User: How does this 84-residue minibinder sit on its target, an XRE family transcriptional regulator from Bacteroidales?

Target: MTINERFGKIIRILYGGNKSAFASAIGVTPSVVDNITGKRQGNPSFEVIEKVSALAEVNIEWLITGKGEAFDFRSEEERRAQDIRRTSEVEIKLIEMLSTKDDTIRQQAEDIGRLKERINQLERRLEKTAGGANIEHTANAG

Starting binder: SNLYLLEFIFTMSESSAKLAAEVLKSAGLEAEFEIKDDKLIVRPKKPLEKEQVKAAIYRVQKVYNKNEKTTGKVKVELRPLKLN

In silico complex, binder last:
């Protein structure tokens, strides 16, 4: 299933096949949607994908990779509980890495960097609704 | 790929039912909507995939929670639609 076909599935399942409703929901013109899902089979831009990520019902990893569940119909309460568990699992993994000895410090730093990137991606999704991140990116103190 | 020919019967206040019907229409669901006796009855005009059924319930659930100021699950009954 191509990414274009996955966009088609979002429209079919969540918007009854109504491309205009989908376009309105994510804040793009109908022609943008038609370019992706119509005969051109255009590649969605990163901006379009980011706008789809605002739909809580869509698993963005599935949209990008085609793997996993396409939709998430859990309640806000259930989502919040899962997010807390996931954060705790990352923290536990970091603690376990730090408890291993000496010569693994560089390995742990690389693994922490990967995990921090994952955490930052999740935080960026939350911060885009708040608009605060750009103010924080002042010049590096170095 | 399995298609379901069914109607939804949601139990909710009349104000919640009106709002839920508008949300489903805005989401592109082609259906007949009836609001009666603290119920929203939704009769799709076409058979639905399982995920479409879930999506409809999800959207109504959100309206119910917000408008009735509750975290409880909306009561829904799924009944087969009769076709000729």
């Amino acid at each position: 299933m191509t990414i274009n076909e996955r966009f088609g599935k979002i429209i079919r399942i969540l918007y009854g096949g109504n491309k205009s409703a989908f376009a309105s929901a994510i804040g793009v013109t109908p022609s943008v949607v038609d370019n992706i899902t119509g005969k051109r089979q255009g590649n969605p831009s990163f901006e379009v994908i980011e706008k789809v990520s605002a739909l809580a019902e869509v698993n963005i990893e599935w949209l990008i990779t085609g793997k996993g569940e396409a939709f998430d119909f859990r309640s806000e309460e259930e989502r919040r509980a899962q997010d807390i568990r996931r954060t705790s699992e990352v923290e536990i993994k970091l603690i376990e890495m730090l408890s291993t000895k000496d010569d693994t410090i560089r390995q742990q730093a690389e693994d922490i960097g990967r995990l921090k990137e994952r955490i930052n991606q999740l935080e960026r999704r939350l911060e885009k609704t708040a608009g605060g991140a750009n103010i924080e990116h002042t010049a590096n103190a170095g | 790929s399995n298609l379901y020919l069914l109607e939804f019967i949601f139990t909710m206040s009349e104000s919640s039912a009106k709002l839920a019907a508008e949300v489903l229409k805005s989401a592109g669901l082609e259906a007949e909507f009836e609001i009666k006796d603290d119920k929203l009855i939704v009769r799709p005009k076409k058979p639905l995939e399982k995920e479409q059924v879930k999506a409809a319930i999800y959207r109504v659930q959100k309206v119910y929670n917000k408008n009735e100021k509750t975290t409880g699950k909306v009561k829904v009954e799924l009944r087969p639609l009769k076709l000729n």

Reply: Mainly through its second helix. Binder E51 forms a salt bridge with target K9 and rests against I13 and F71. Binder Q52 also meets I13, while K54, A55 and Y58 gather around target F73. Binder R59 hydrogen-bonds to the target's L14 backbone, and loop residue E49 pairs with target R12. All structures and binding effects here are computed, not measured.

User: Tell me what Y58→F in the binder does to predicted affinity.

Reply: It raises it, making this the current lead. Either ring lies against target E57 and F73, and binder R59 now also leans on target L14. The contacts don't clearly explain why losing the hydroxyl helps.

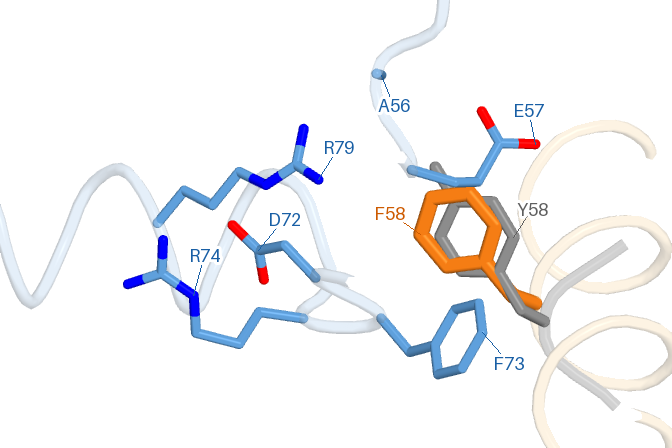
Y58→F near target E57 and F73, with the old side chain gray, the new one orange and target residues blue. Only one of the repeated predictions is pictured each time, with dashes for its possible hydrogen bonds; the text counts only contacts that most of the models share.

User: Would Q52→V help or hurt the interaction?

Reply: Hurt, by prediction. Valine still meets target I13 but cannot make the hydrogen bond glutamine offers the target's R12 backbone in the current lead, a possible cause. Binder R59 also loses its salt bridge to target E57.

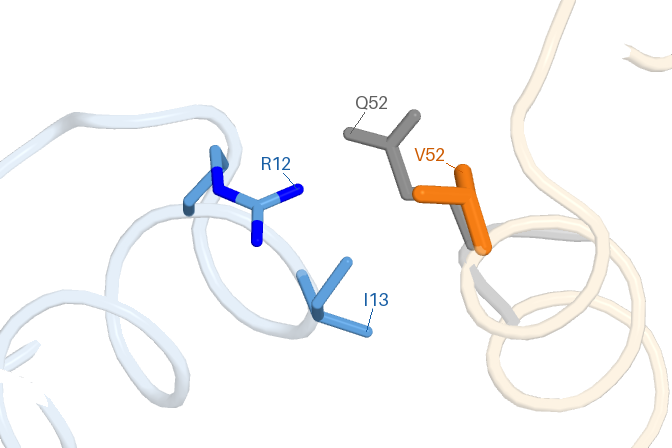
Q52→V beside target R12 and I13.

User: Does V42→I with R59→Y bind more tightly or more loosely than the current lead?

Reply: Much more loosely, it is predicted, with no reliable placement. Binder R59 had engaged target L14, Y15 and E57, whereas strand residue V42 lay outside the interface. Either substitution could be responsible.

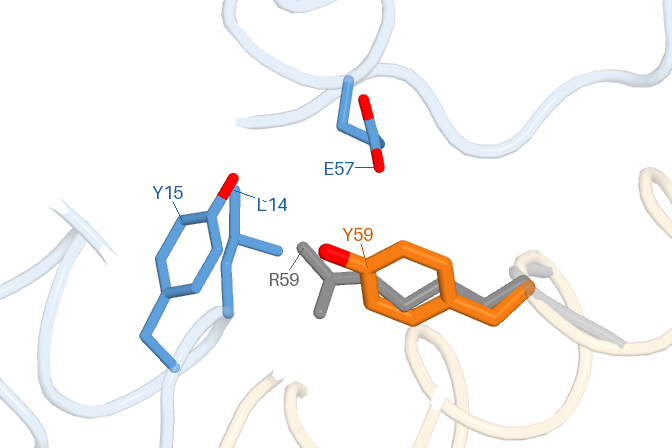
R59→Y, overlaid on the earlier pose, near target L14, Y15 and E57.

User: Would S26→K with F58→Y likely compromise the binder's hold?

Reply: Unlikely; the modelled hold tightens, and both carry forward. The restored tyrosine keeps the ring contacts and hydrogen-bonds to target R79. Position 26, in the first helix, only grazes target A21 either way. Since phenylalanine won earlier, tyrosine cannot simply take the credit.

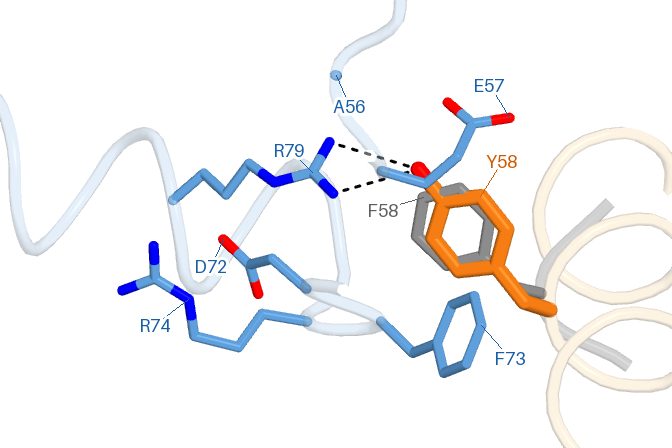
F58→Y among target E57, F73 and R79.

User: Classify predicted binding after K46→R as increased, decreased or unchanged.

Reply: Increased, so it joins the current lead. Neither positive side chain steadily engages the target from this loop, leaving the gain unexplained.

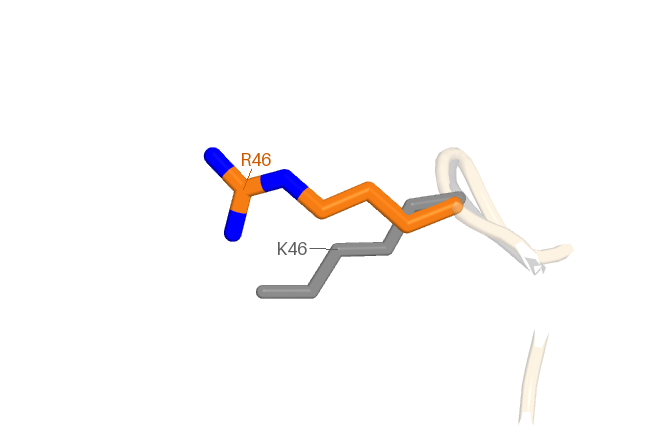
K46→R, with no target residue close enough to show.

User: Is the variant with L3→S and V60→A a stronger binder or a weaker one?

Reply: A much weaker one, by prediction. Neither position, in a loop and the second helix respectively, engages the target before or after. Shrinking these hydrophobic side chains may undermine the binder's fold.

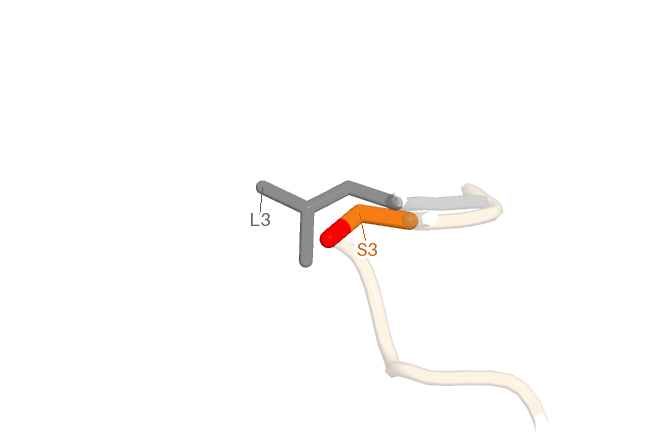
L3→S, with no target residue nearby.

User: What does N67→D do to affinity?

Reply: It leaves computed affinity about the same, and N67 stays. Neither amide nor acid finds a lasting target partner from this part of the second helix.

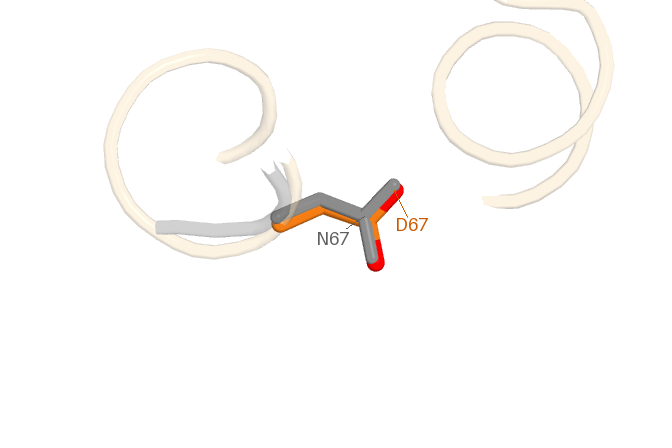
N67→D, with no target residue in range.

User: Would A27→I, G28→L and R59→F together help or hurt?

Reply: They are predicted to help, and all enter the current lead. Position 59 trades its backbone hydrogen bond for hydrophobic contact with target L14. Target E57 gains a hydrogen bond from binder Y58 and a salt bridge from binder K62, though binder Q52 loses its bond to target R12. Binder I27 only skims target I13 through G16, and L28 has no lasting partner. This step alone cannot apportion credit.

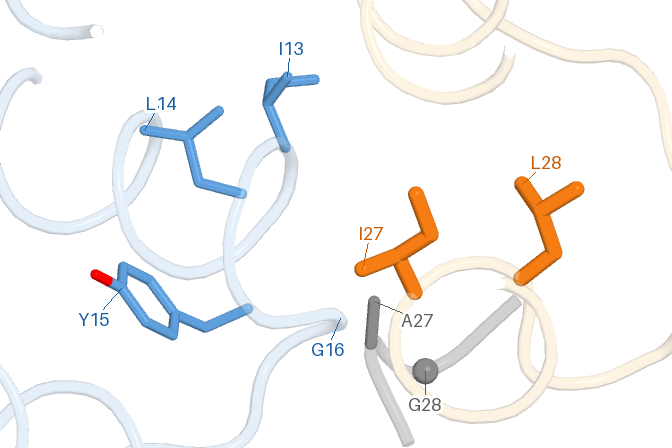
A27→I and G28→L near target I13 through G16, with the old binder overlaid on the new pose.

User: With I27→A and F59→R, is binding tighter or looser?

Reply: Far looser, in the prediction. Backbone hydrogen bonds to target L14 and R12 return, but the ring contact with L14 goes, as do those new bonds to target E57. Binder A27 remains peripheral. Keeping L28 alone apparently isn't enough.

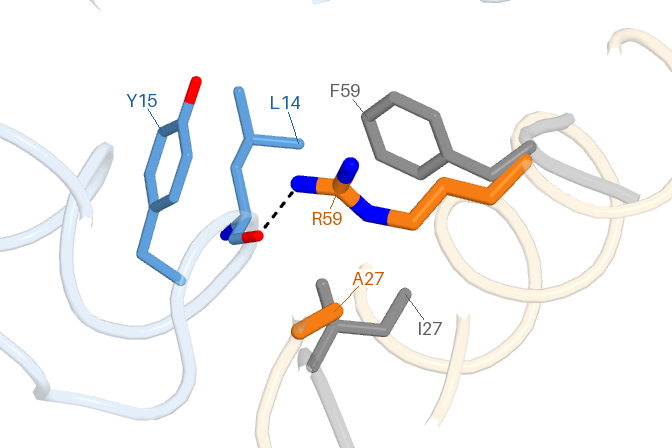
I27→A and F59→R near target L14 and Y15, with the old binder overlaid on the new pose.

User: Would T71→V likely compromise the hold?

Reply: Unlikely; the expected hold is about the same, and T71 stays. These similarly shaped residues both rest against target E77 from a binder loop, suggesting the hydroxyl adds little.

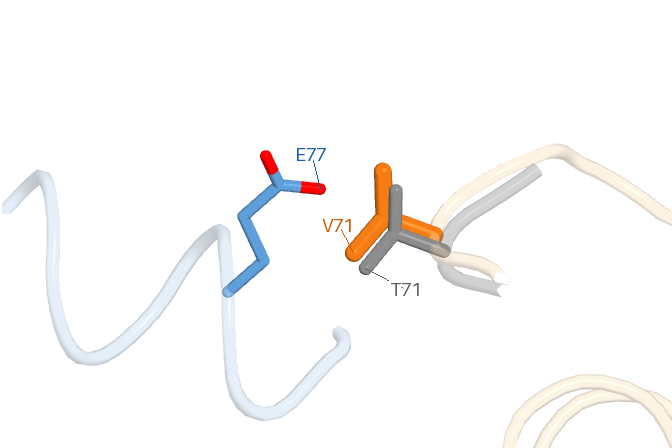
T71→V beside target E77.

User: How would you classify the effect of I27→A with A56→I?

Reply: Predicted binding is greatly decreased. The binder sits differently, with A27 against target I64 and position 56, previously outside the interface, against target F46. Extra bulk in the second helix may disfavor the earlier arrangement, but neither substitution is isolated.

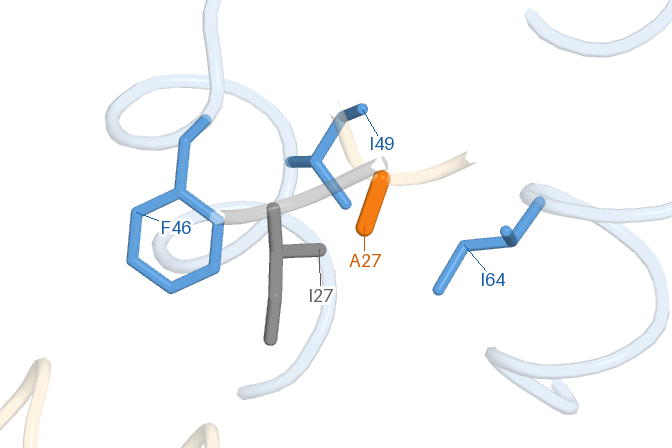
I27→A near target F46, I49 and I64, with the old binder overlaid on the new pose.

User: Which describes Q52→V with K62→N: a stronger binder or a weaker one?

Reply: A far weaker one, as modelled, and its placement is uncertain. Binder Q52 had met target I13, and K62 had paired with target E57. Neutral asparagine cannot form that salt bridge, but Q52→V already hurt alone, so both may contribute.

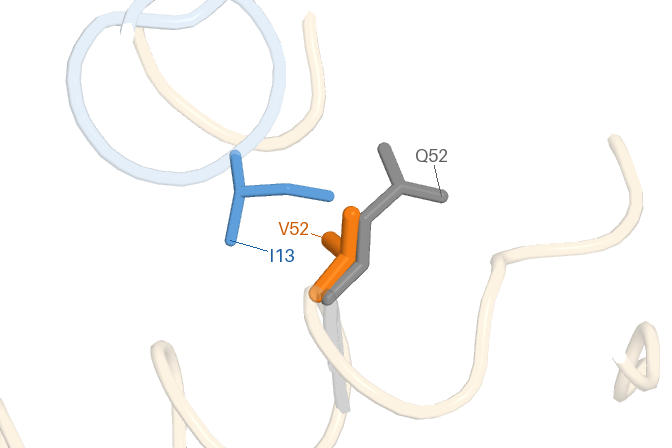
Q52→V, overlaid on the earlier pose, beside target I13.

User: Tell me what E51→Q does to affinity.

Reply: It sharply lowers predicted affinity. Glutamine still lies against target I13 and F71, but the salt bridge to target K9 becomes a hydrogen bond. That charge pairing seems to outweigh both relief from target E69's nearby negative charge and a new bridge between binder K73 and target E78.

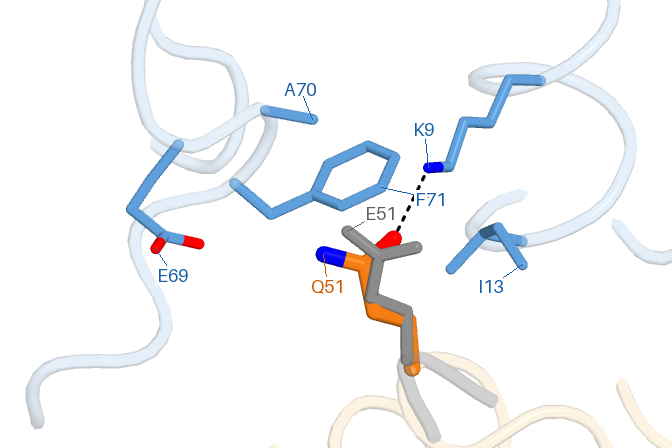
E51→Q among target K9, I13, E69 and F71.

User: Would F59→R alone help or hurt?

Reply: Hurt greatly, the prediction says. Arginine bonds to the backbone of target L14 where phenylalanine laid its ring against that residue, and binder Y58 and K62 lose their bonds to target E57. The ring probably both covers the leucine and helps seat the helix.

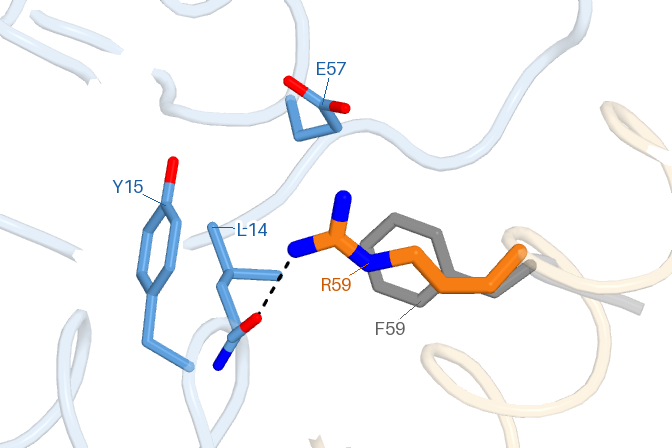
F59→R near target L14, Y15 and E57.

User: Does the L28→G variant bind more tightly or more loosely?

Reply: Much more loosely, as computed. Contacts don't explain it: leucine has no steady target partner, and glycine merely brushes target G16. Perhaps glycine leaves this binder loop too flexible.

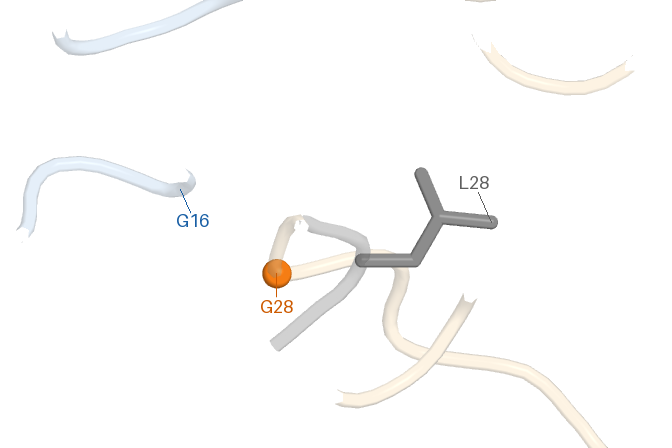
L28→G beside target G16.

User: Would I27→A, V74→I and L81→V together compromise the hold?

Reply: Yes, the predicted hold weakens greatly. Binder position 27 loses its faint touch on target I13, while loop positions 74 and 81 stay out of the interface. Altered packing within the binder is possible, but no single cause is established.

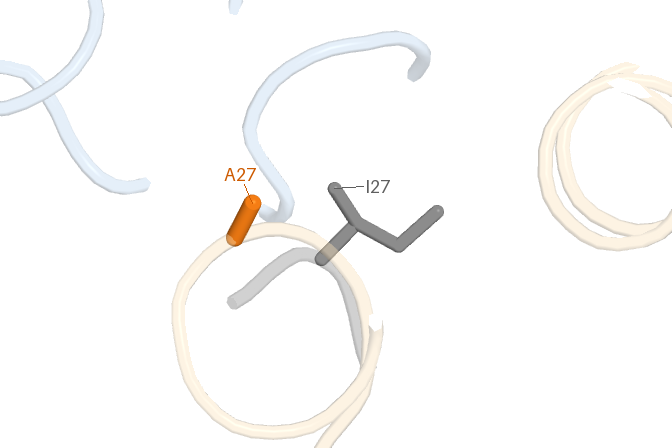
I27→A, with the old binder overlaid on the new pose and no target residue close enough to show.

User: Classify the effect of L28→G, V53→G and F59→R together.

Reply: Expected binding is greatly decreased. The ring contact with target L14 and the bonds to target E57 vanish again. L28→G and F59→R each hurt alone, so any cost of V53→G, which puts glycine in the second helix outside the interface, is unknown.

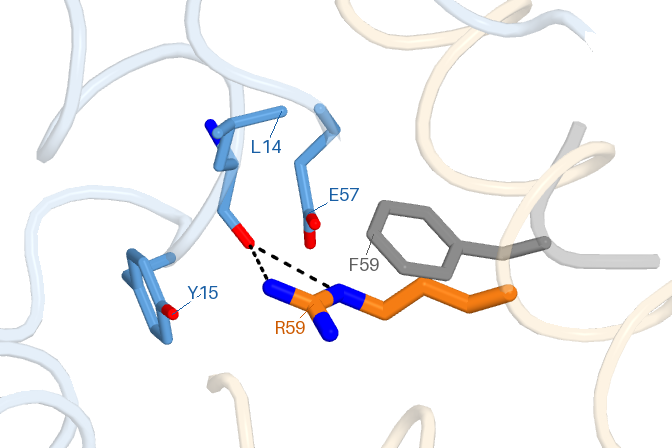
F59→R with target L14, Y15 and E57.

User: Is V74→I alone a stronger binder or a weaker one?

Reply: Neither; it is predicted to bind about equally, and V74 stays. Neither side chain steadily meets the target. This points toward I27→A, L81→V or both in the earlier combined loss.

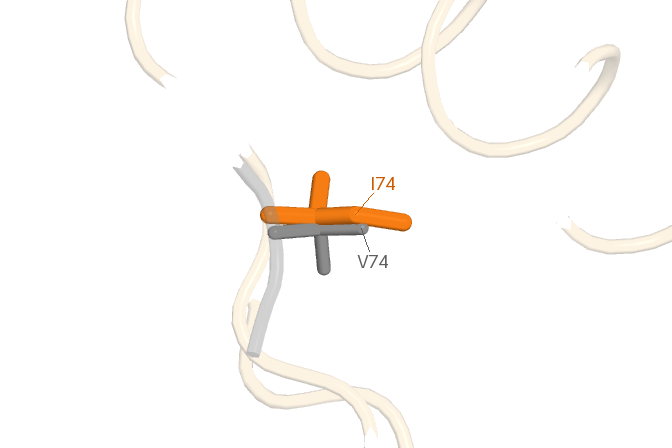
V74→I, with no target residue nearby.

User: Which design comes out best overall?

Reply: The one carrying S26→K, A27→I, G28→L, K46→R and R59→F, with Y58 restored. It is predicted to bind far better than the start, through a confidently modelled interface.

Final binder: SNLYLLEFIFTMSESSAKLAAEVLKKILLEAEFEIKDDKLIVRPKRPLEKEQVKAAIYFVQKVYNKNEKTTGKVKVELRPLKLN

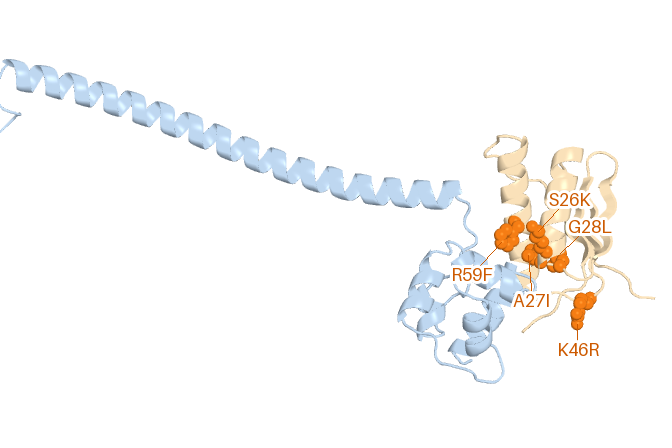
The final complex, with the target pale blue, the binder pale orange and side chains that differ from the start as orange spheres.

User: What does this target want from a binder?

Reply: The predictions favor a helix with hydrophobic contacts flanked by complementary charges. The clearest preferences are a negative charge at binder 51, facing target K9, and phenylalanine at 59, against target L14. Binder 58 suits either tyrosine or phenylalanine, joining K54 and A55 around target F73, and 52 prefers glutamine to valine beside target I13. Binder E49 and K62 pair with target R12 and E57, though neither is tested alone.

Outside the main interface, the predictions favor leucine over glycine at binder 28 and arginine over lysine at 46. They argue against neutralizing 51 or returning arginine to 59. Shrinking binder L3, I27, V60 or L81 also looks risky, though that evidence comes only from combined substitutions.